# Side-chain changes in a minibinder against a UspA domain-containing protein

The target is a UspA domain-containing protein from Betaproteobacteria.

Target sequence: MFKHILIPTDGSAVANKAVKAGIQLAKALGAKVTGYYAVEPMRPHVYGEGHMITNSQMVKAWEERAREYGERQLEILAKSAKAAGVPFNALVTVAETPYEGIIEATKQQKCDAIFMASHGRSGLQGLIMGSVTHKVLAHSTLPVLVYR

Starting binder sequence: QNFYREQFLFLAELFYKQYKGNRALLRILKPFADKFEDAEEEESQEEILYEFIDWFNRFEKQMERRKQ

The predicted pose of the binder on its target:
Amino acid sequence: MFKHILIPTDGSAVANKAVKAGIQLAKALGAKVTGYYAVEPMRPHVYGEGHMITNSQMVKAWEERAREYGERQLEILAKSAKAAGVPFNALVTVAETPYEGIIEATKQQKCDAIFMASHGRSGLQGLIMGSVTHKVLAHSTLPVLVYR
Amino acid sequence: QNFYREQFLFLAELFYKQYKGNRALLRILKPFADKFEDAEEEESQEEILYEFIDWFNRFEKQMERRKQ
């Protein structure tokens, strides 16, 4: 059954709620957990101007700070896992899209299930499910548990 | 511990360090910071952050032209 669960987080309140629930599920199952954070590269953003603009110092600062942010979020998950007596591993990778990063992380870590929030930090009001979660469900070959 | 606020603060610090605490810079940063304080949702904060990024990049291009 489930022995190694991937729990991705983006640091949002919704994801943090899912982290707590996922740790309790892992405890009940006697499973170990990999906590995962995908570092998204700074993307050019069209903001009413039609321009794609990048600055190498800004890109590097973004990546460094996003990685540091992700590490802090995974430390929160690690503390929750330790408190529950659940074996835990942290993984941070750079991924062009979060859903691809999540799927690749399950392959690298040999996870047998994914436990994730229904939405992330950029969820749209009125949607039943966020775009990252929808894409993970569409592309995963593993069981995906969605926490609402 | 909001991701977009942290990214904004670090990018603002990068801008500030590069232009050495010019008073005009504080005037430019304040409206962006006020927008973050008024935004309750992370999606709005993301939009404000990318407004700042776009402005910063255009400002950088103007400064490079002056150095030529």
């Amino acid at each position: 059954m489930f022995k190694h669960i991937l729990i991705p987080t983006d640091g949002s309140a919704v994801a943090n709620k899912a982290v707590k629930a996922g740790i309790q599920l892992a405890k009940a199952l006697g499973a170990k957990v990999t906590g995962y954070y995908a570092v998204e590269p700074m993307r050019p953003h069209v903001y009413g101007e039609g321009h794609m603009i990048t600055n190498s110092q800004m890109v590097k600062a973004w990546e460094e700070r996003a990685r540091e942010y992700g590490e802090r979020q995974l430390e929160i998950l690690a503390k929750s896992a330790k408190a529950a007596g659940v074996p835990f591993n942290a993984l941070v990778t750079v991924a062009e899209t979060p859903y691809e990063g999540i799927i690749e992380a399950t392959k690298q870590q040999k996870c047998d299930a994914i436990f994730m929030a229904s939405h992330g930090r950029s969820g749209l009001q009125g949607l039943i499910m966020g775009s990252v979660t929808h894409k993970v469900l569409a592309h995963s070959t593993l069981p995906v548990l969605v926490y609402r | 511990q909001n991701f977009y606020r942290e990214q904004f603060l670090f990018l603002a610090e990068l801008f500030y360090k590069q232009y050495k605490g010019n008073r005009a810079l504080l005037r430019i940063l304040k409206p962006f910071a006020d927008k973050f304080e008024d935004a309750e949702e992370e999606e709005s904060q993301e939009e404000i952050l990318y407004e700042f990024i776009d402005w910063f990049n255009r400002f950088e291009k103007q400064m490079e032209r002056r150095k030529q």

Every structure here is computed, and every statement about binding is a prediction drawn from a modeled interface rather than a measurement.

## I53→V + N57→L

With I53→V + N57→L in its third helix, the binder is predicted to bind better, and this variant becomes the parent. L57 trades asparagine's hydrogen bond to the backbone of target I53 for contact with target P44, T54, N55 and M58. The smaller V53 keeps target M42 but releases M58 and W62. Leucine's broader nonpolar contact plausibly outweighs these losses.

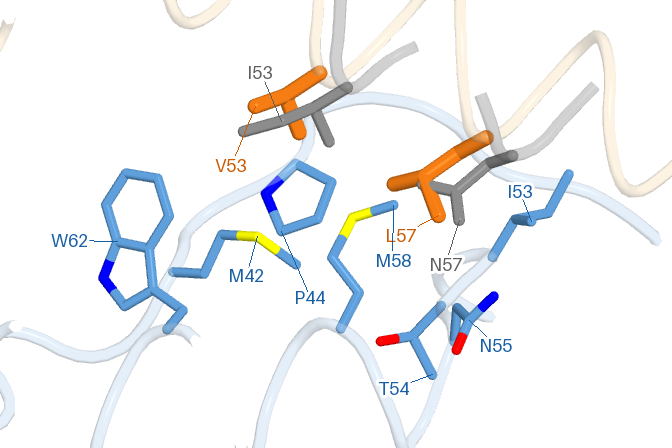
I53→V + N57→L near target M42, P44, I53, T54, N55, M58 and W62, with old side chains gray, new ones orange and target residues blue. Dashes in these pictures mark polar contacts in a single prediction; a bond that most other predictions lack is treated as absent in the text.

## N2→A + E6→N

N2→A + E6→N ranks far worse, and the variant cannot be placed reliably on the target. The parent's N2 only grazes target Y69, whereas E6 rests against that ring and forms a salt bridge with target R72. Losing the charge is the likelier cause.

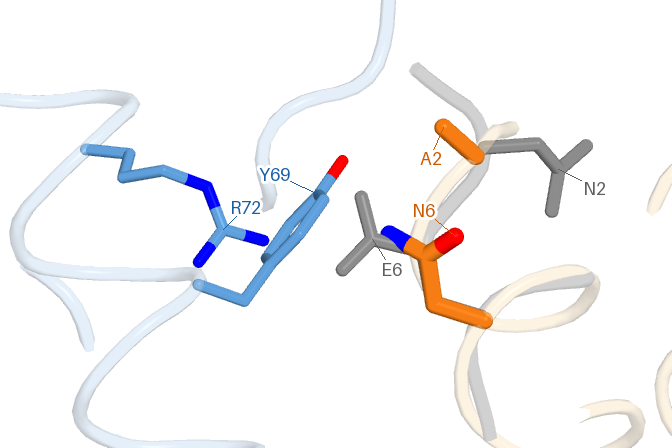
N2→A + E6→N laid onto the parent's pose, beside target Y69 and R72.

## E41→T + Y50→R

The E41→T + Y50→R variant is predicted to bind worse, with no dependable binding mode. Binder E41 has no lasting target contact, but Y50 lies against target R43 and W62 and hydrogen-bonds to the R43 backbone. Arginine would replace that aromatic ring with a positive charge beside another.

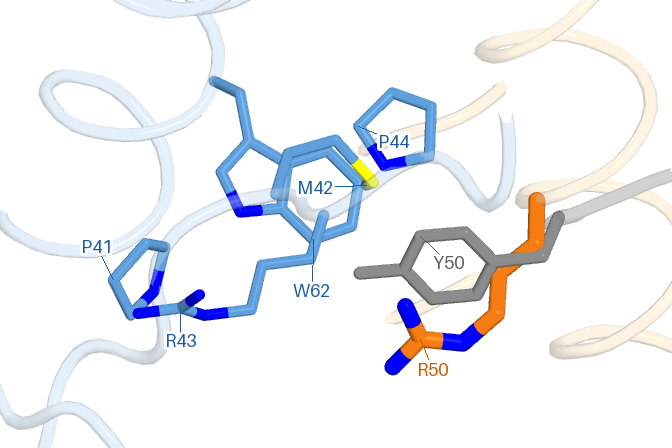
Y50→R near target R43, P44 and W62.

## Y50→N + L57→I

Y50→N + L57→I ranks far worse, leaving the binder's position uncertain. Asparagine probably cannot span target R43 and W62 as tyrosine does, while isoleucine, branched close to its backbone, may fit poorly against target P44 and M58. Either could be responsible.

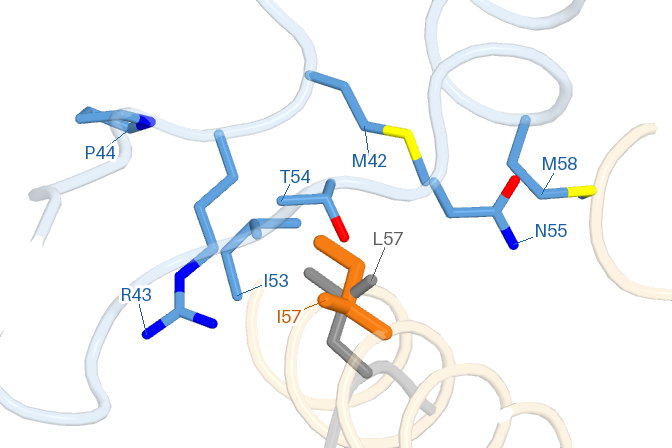
L57→I near target P44, T54, N55 and M58.

## F10→A + D54→N

F10→A + D54→N is predicted to bind far better, and both changes pass into the new parent. A10, in the first helix, gives up target A61 but still touches target R65, which binder E6 and Q7 now also reach. Removing the ring may let this helix settle closer. N54 loses aspartate's hydrogen bond to the backbone of target H45 and only brushes that loop, so its contacts offer no explanation for the gain.

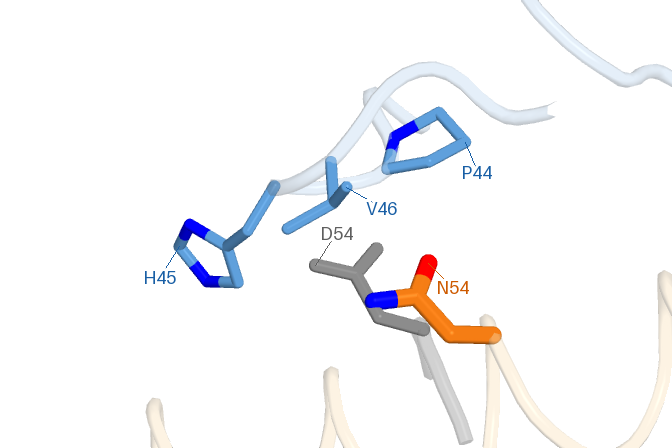
D54→N beside target P44, H45 and V46.

## E42→D + V53→I

The variant carrying E42→D + V53→I ranks worse. Either acid at binder position 42 merely skims target R121. Restoring I53 recovers contact with target M58 and W62, so touching more of the target does not guarantee a better prediction.

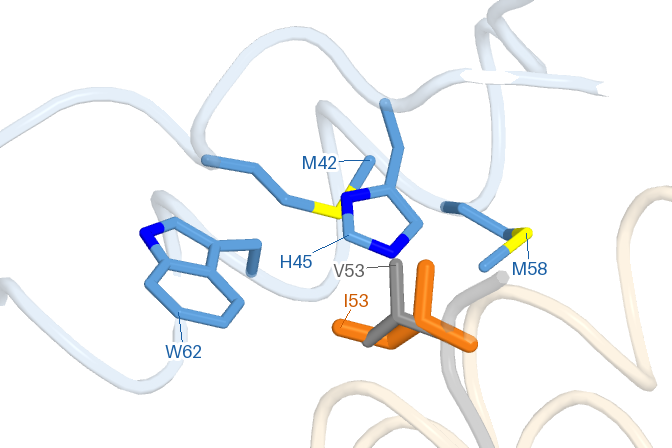
V53→I near target M42, M58 and W62.

## F3→Y + Q7→N

Predicted binding is far worse with F3→Y + Q7→N. Y3 keeps target Y69 and R121 but leaves W62 and A66. The parent's Q7 hydrogen-bonds to the backbone of target W62 and A66 and leans on R65. N7, one methylene shorter, retains only contact with W62, apparently lacking the reach.

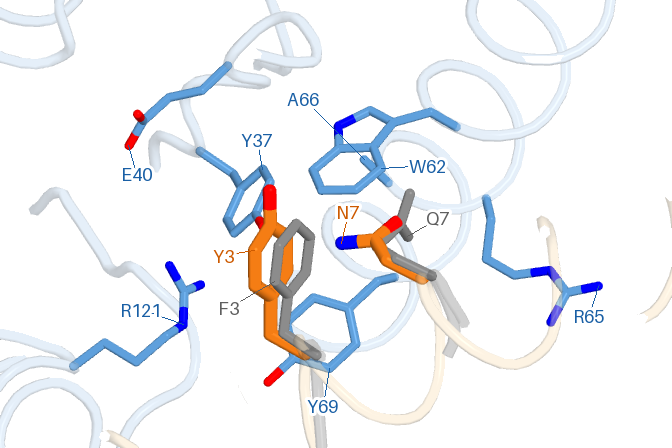
F3→Y + Q7→N near target W62, R65, A66, Y69 and R121.

## Y4→E + F56→A

Y4→E + F56→A ranks far worse, and no credible complex emerges. The changes remove the binder's rings from target R121 and M58, respectively. Glutamate could in principle pair with arginine, but any such attraction seems unable to replace the lost aromatic surfaces.

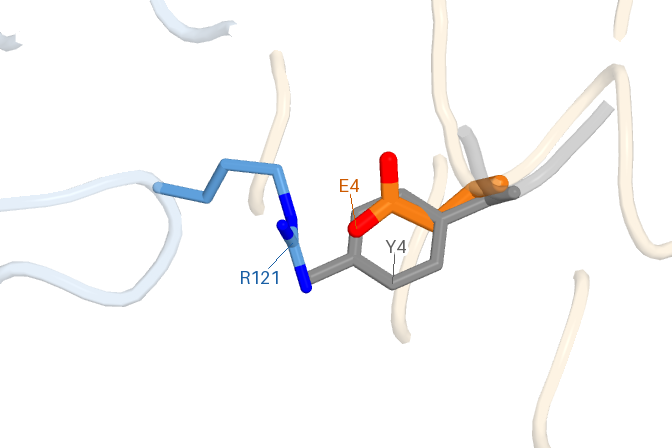
Y4→E beside target R121.

## E46→H + E60→L

E46→H + E60→L ranks about the same, and the parent is retained. Neither side chain at binder position 46 engages the target consistently. L60 settles against target N55 and M58, where glutamate only grazes N55, yet the pair brings no evident benefit.

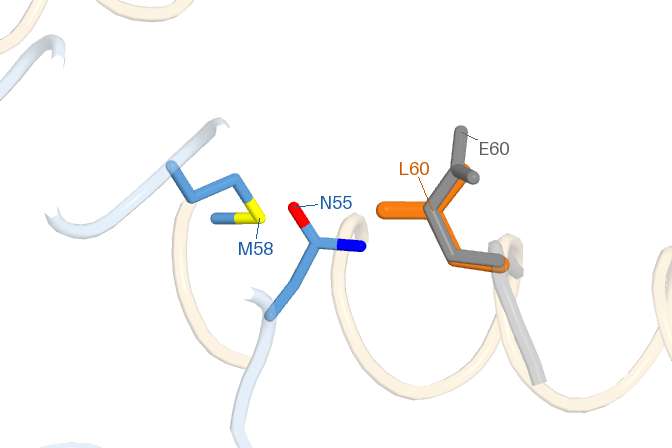
E60→L beside target N55 and M58.

## Q7→L + Q18→F

With Q7→L + Q18→F, the binder is predicted to bind far worse. L7 still touches target W62, R65 and A66 but cannot make glutamine's hydrogen bonds. F18 likewise replaces a hydrogen bond to target Q57 with simple contact. Binder E6 also loses its salt bridge to target R65, so several polar interactions disappear together.

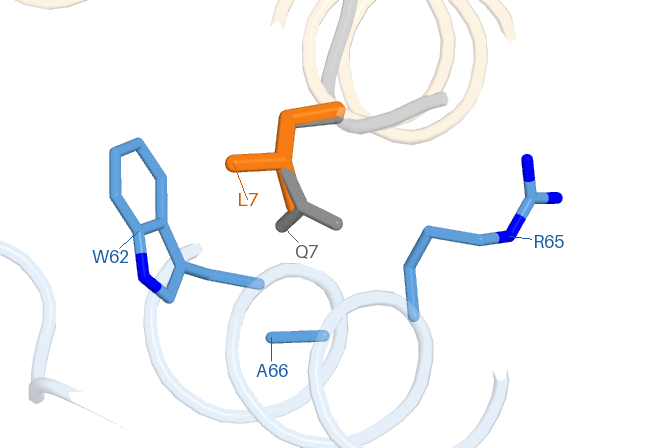
Q7→L near target W62, R65 and A66.

## E42→V + L49→I

E42→V + L49→I ranks far worse. V42 rests against target R121, and I49 touches target W62 as leucine does, so the local contacts do not explain the result. Both new residues are β-branched and may unsettle the third helix. Farther away, binder Q18 loses its hydrogen bond to target Q57.

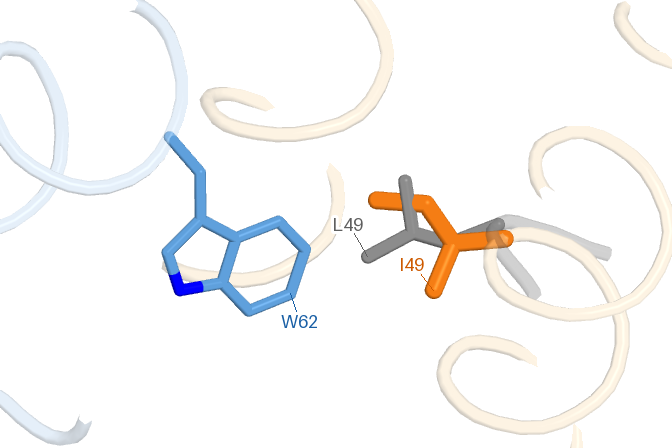
L49→I beside target W62.

## F3→Y + L9→Q

The F3→Y + L9→Q variant is predicted to bind better and becomes the parent. Y3 again keeps target Y69 and R121 while releasing W62 and A66, and Q9, like leucine, hardly reaches target R65. These contacts leave the gain unexplained. Tyrosine is evidently acceptable here, which points to Q7→N as the problem in the earlier pairing.

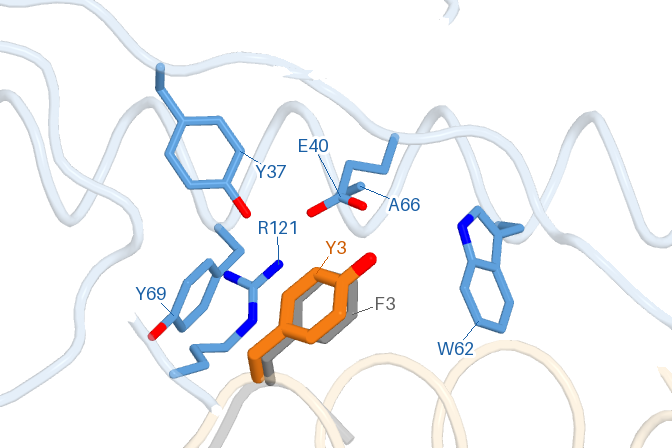
F3→Y near target W62, A66, Y69 and R121.

## Q7→I + Q45→E

Predicted binding is essentially unchanged by Q7→I + Q45→E, and neither change is kept. Binder position 45 stays clear of the interface. I7 covers target W62, R65 and A66 without glutamine's hydrogen bonds, so those bonds appear dispensable if the surface stays covered. This shifts suspicion for the Q7→L + Q18→F result toward F18, although leucine and isoleucine may fit differently.

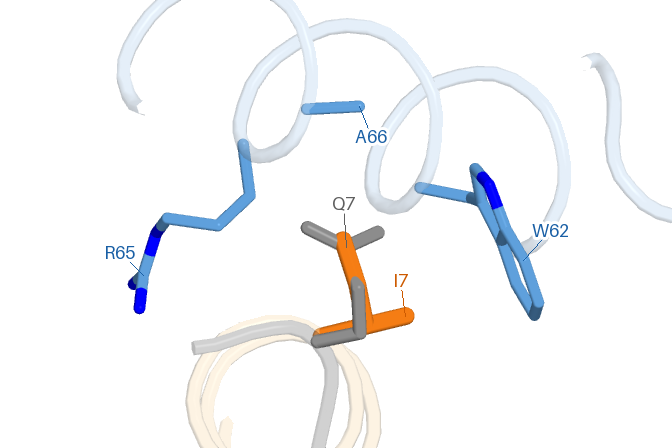
Q7→I near target W62, R65 and A66.

## L57→V + K61→M

L57→V + K61→M ranks far worse. V57 keeps target P44, I53 and M58 and gains V46, but loses T54 and N55. M61 meets target I53 more fully than lysine does. Together with the isoleucine variant, this suggests that position 57 prefers leucine's shape to a β-branched one, though neither is tested alone.

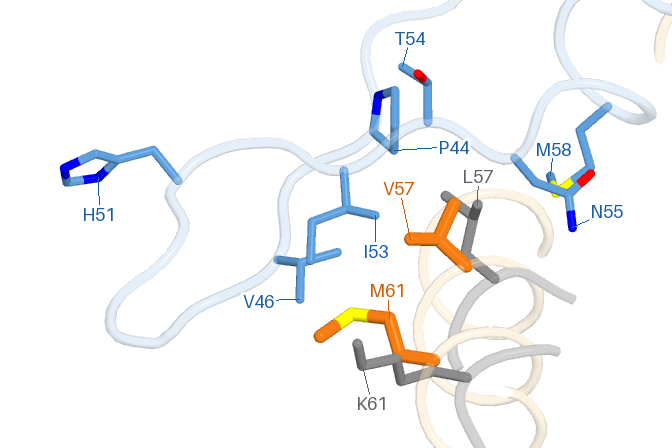
L57→V + K61→M near target P44, V46, I53, T54, N55 and M58.

## Q9→A + F56→L

The binder is predicted to bind far worse with Q9→A + F56→L. Position 9 remains marginal to target R65, and L56 still touches target M58. However, binder Y50 loses its hydrogen bond to the backbone of target R43, and L57 lets go of target T54 and N55. The phenyl ring may help seat the whole third helix.

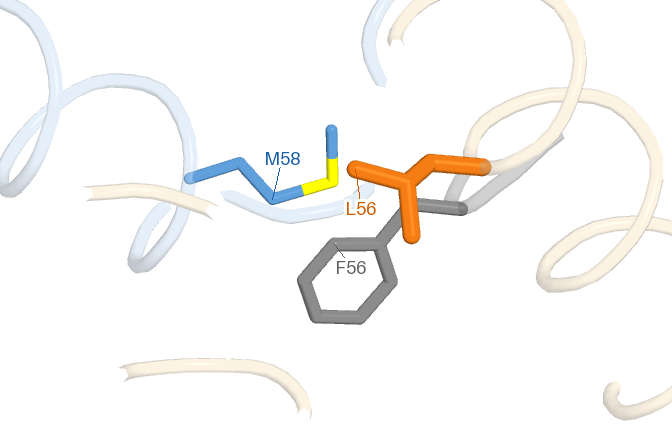
F56→L beside target M58.

## E13→D + F56→L

E13→D + F56→L also ranks far worse. D13 preserves the salt bridge to target R65, and L56 stays on target M58. Binder Y50 again loses its hydrogen bond, while V53 and N54 part from target M42 and V46, respectively. The recurrence implicates the shared change, F56→L.

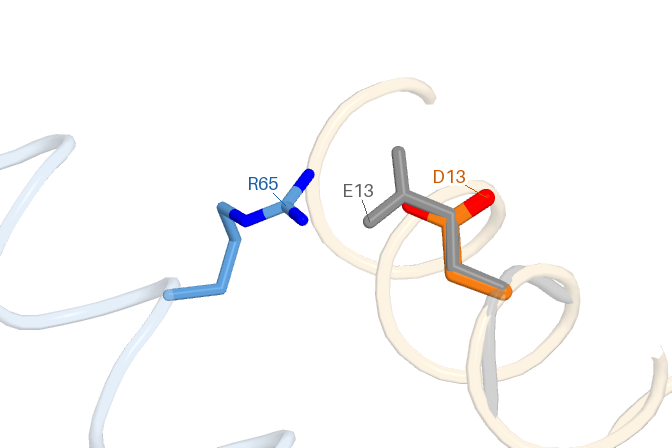
E13→D beside target R65.

## Q18→A + V53→F

For Q18→A + V53→F, the predicted binding is far worse. A18 forfeits the hydrogen bond to target Q57. F53 adds target M58 to its contact with M42, but binder L11 loses M58 and Y50 loses target R43. The ring may crowd its neighbors, consistent with the poorer showing of isoleucine here.

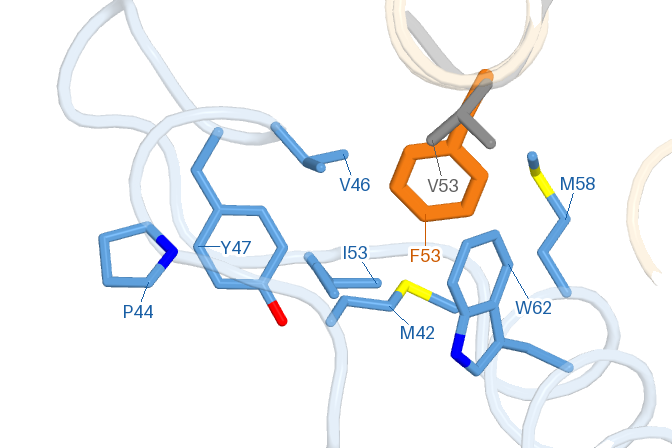
V53→F near target M42, M58 and W62.

## A10→K + R65→H

A10→K + R65→H ranks far worse and yields no trustworthy pose. Lysine would put bulk and positive charge against target R65, where the parent has only a methyl group. Meanwhile, the binder's own R65 forms a salt bridge with target E49 that the shorter, mostly neutral histidine is unlikely to sustain.

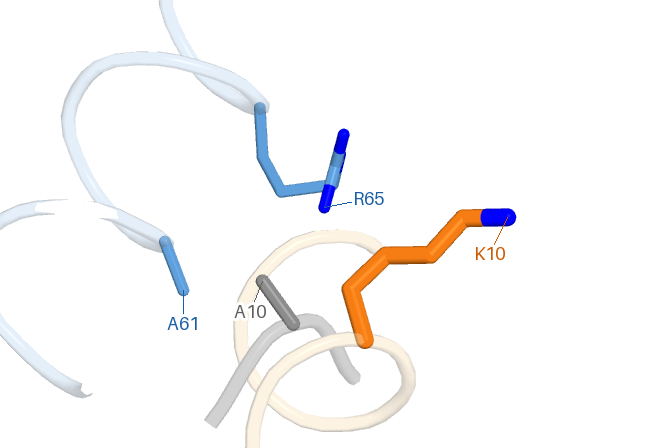
A10→K near target A61 and R65.

## E6→H + K61→S

The E6→H + K61→S variant is predicted to bind far worse. H6 touches target R65 and Y69 and hydrogen-bonds to the R65 backbone, but lacks glutamate's salt bridges to target R65 and R72. S61 still contacts target I53. As with E6→N, the missing negative charge is the likelier explanation.

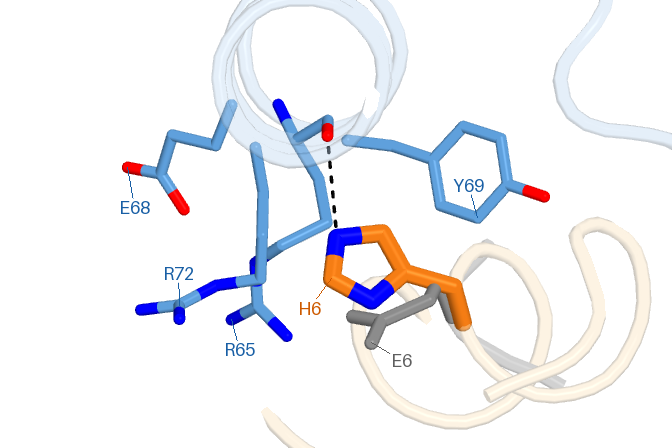
E6→H near target R65, Y69 and R72.

## The resulting design

The best design is the parent established by F3→Y + L9→Q, which also carries F10→A, I53→V, D54→N and N57→L. It ranks far better than the start, and its interface is predicted with confidence.

Final binder sequence: QNYYREQFQALAELFYKQYKGNRALLRILKPFADKFEDAEEEESQEEILYEFVNWFLRFEKQMERRKQ

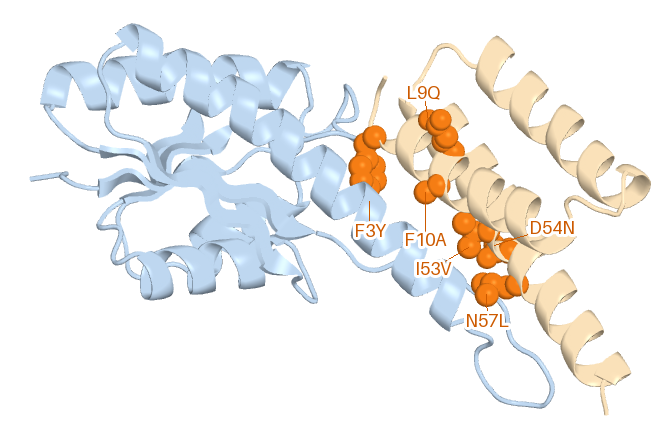
The final complex, with the target pale blue, the binder pale orange and side chains that differ from the start as orange spheres.

## What this target wants from a binder

Because the changes come in pairs, preferences at single positions are inferences. On the binder's first helix, the predictions favor aromatic rings at positions 3 and 4 against target Y69 and R121, glutamate at 6 between target R65 and R72, and a small residue at 10. Position 7 accepts glutamine or isoleucine across target W62, R65 and A66, while Q18 supplies a hydrogen bond to target Q57.

On the third helix, they favor Y50 against target R43 and W62, a compact V53 on target M42, F56 on target M58, and L57 between M58 and the neighboring loops. Binder L11, L14 and L49 complete the nonpolar cover over target M58 and W62, and binder R65 pairs with target E49.

The predictions argue against removing the charge at position 6, shortening Q7, replacing the rings at 50 and 56, adding bulk at 10 or 53, and introducing β-branching at 57. They reward well-matched shape and charge more consistently than added contact.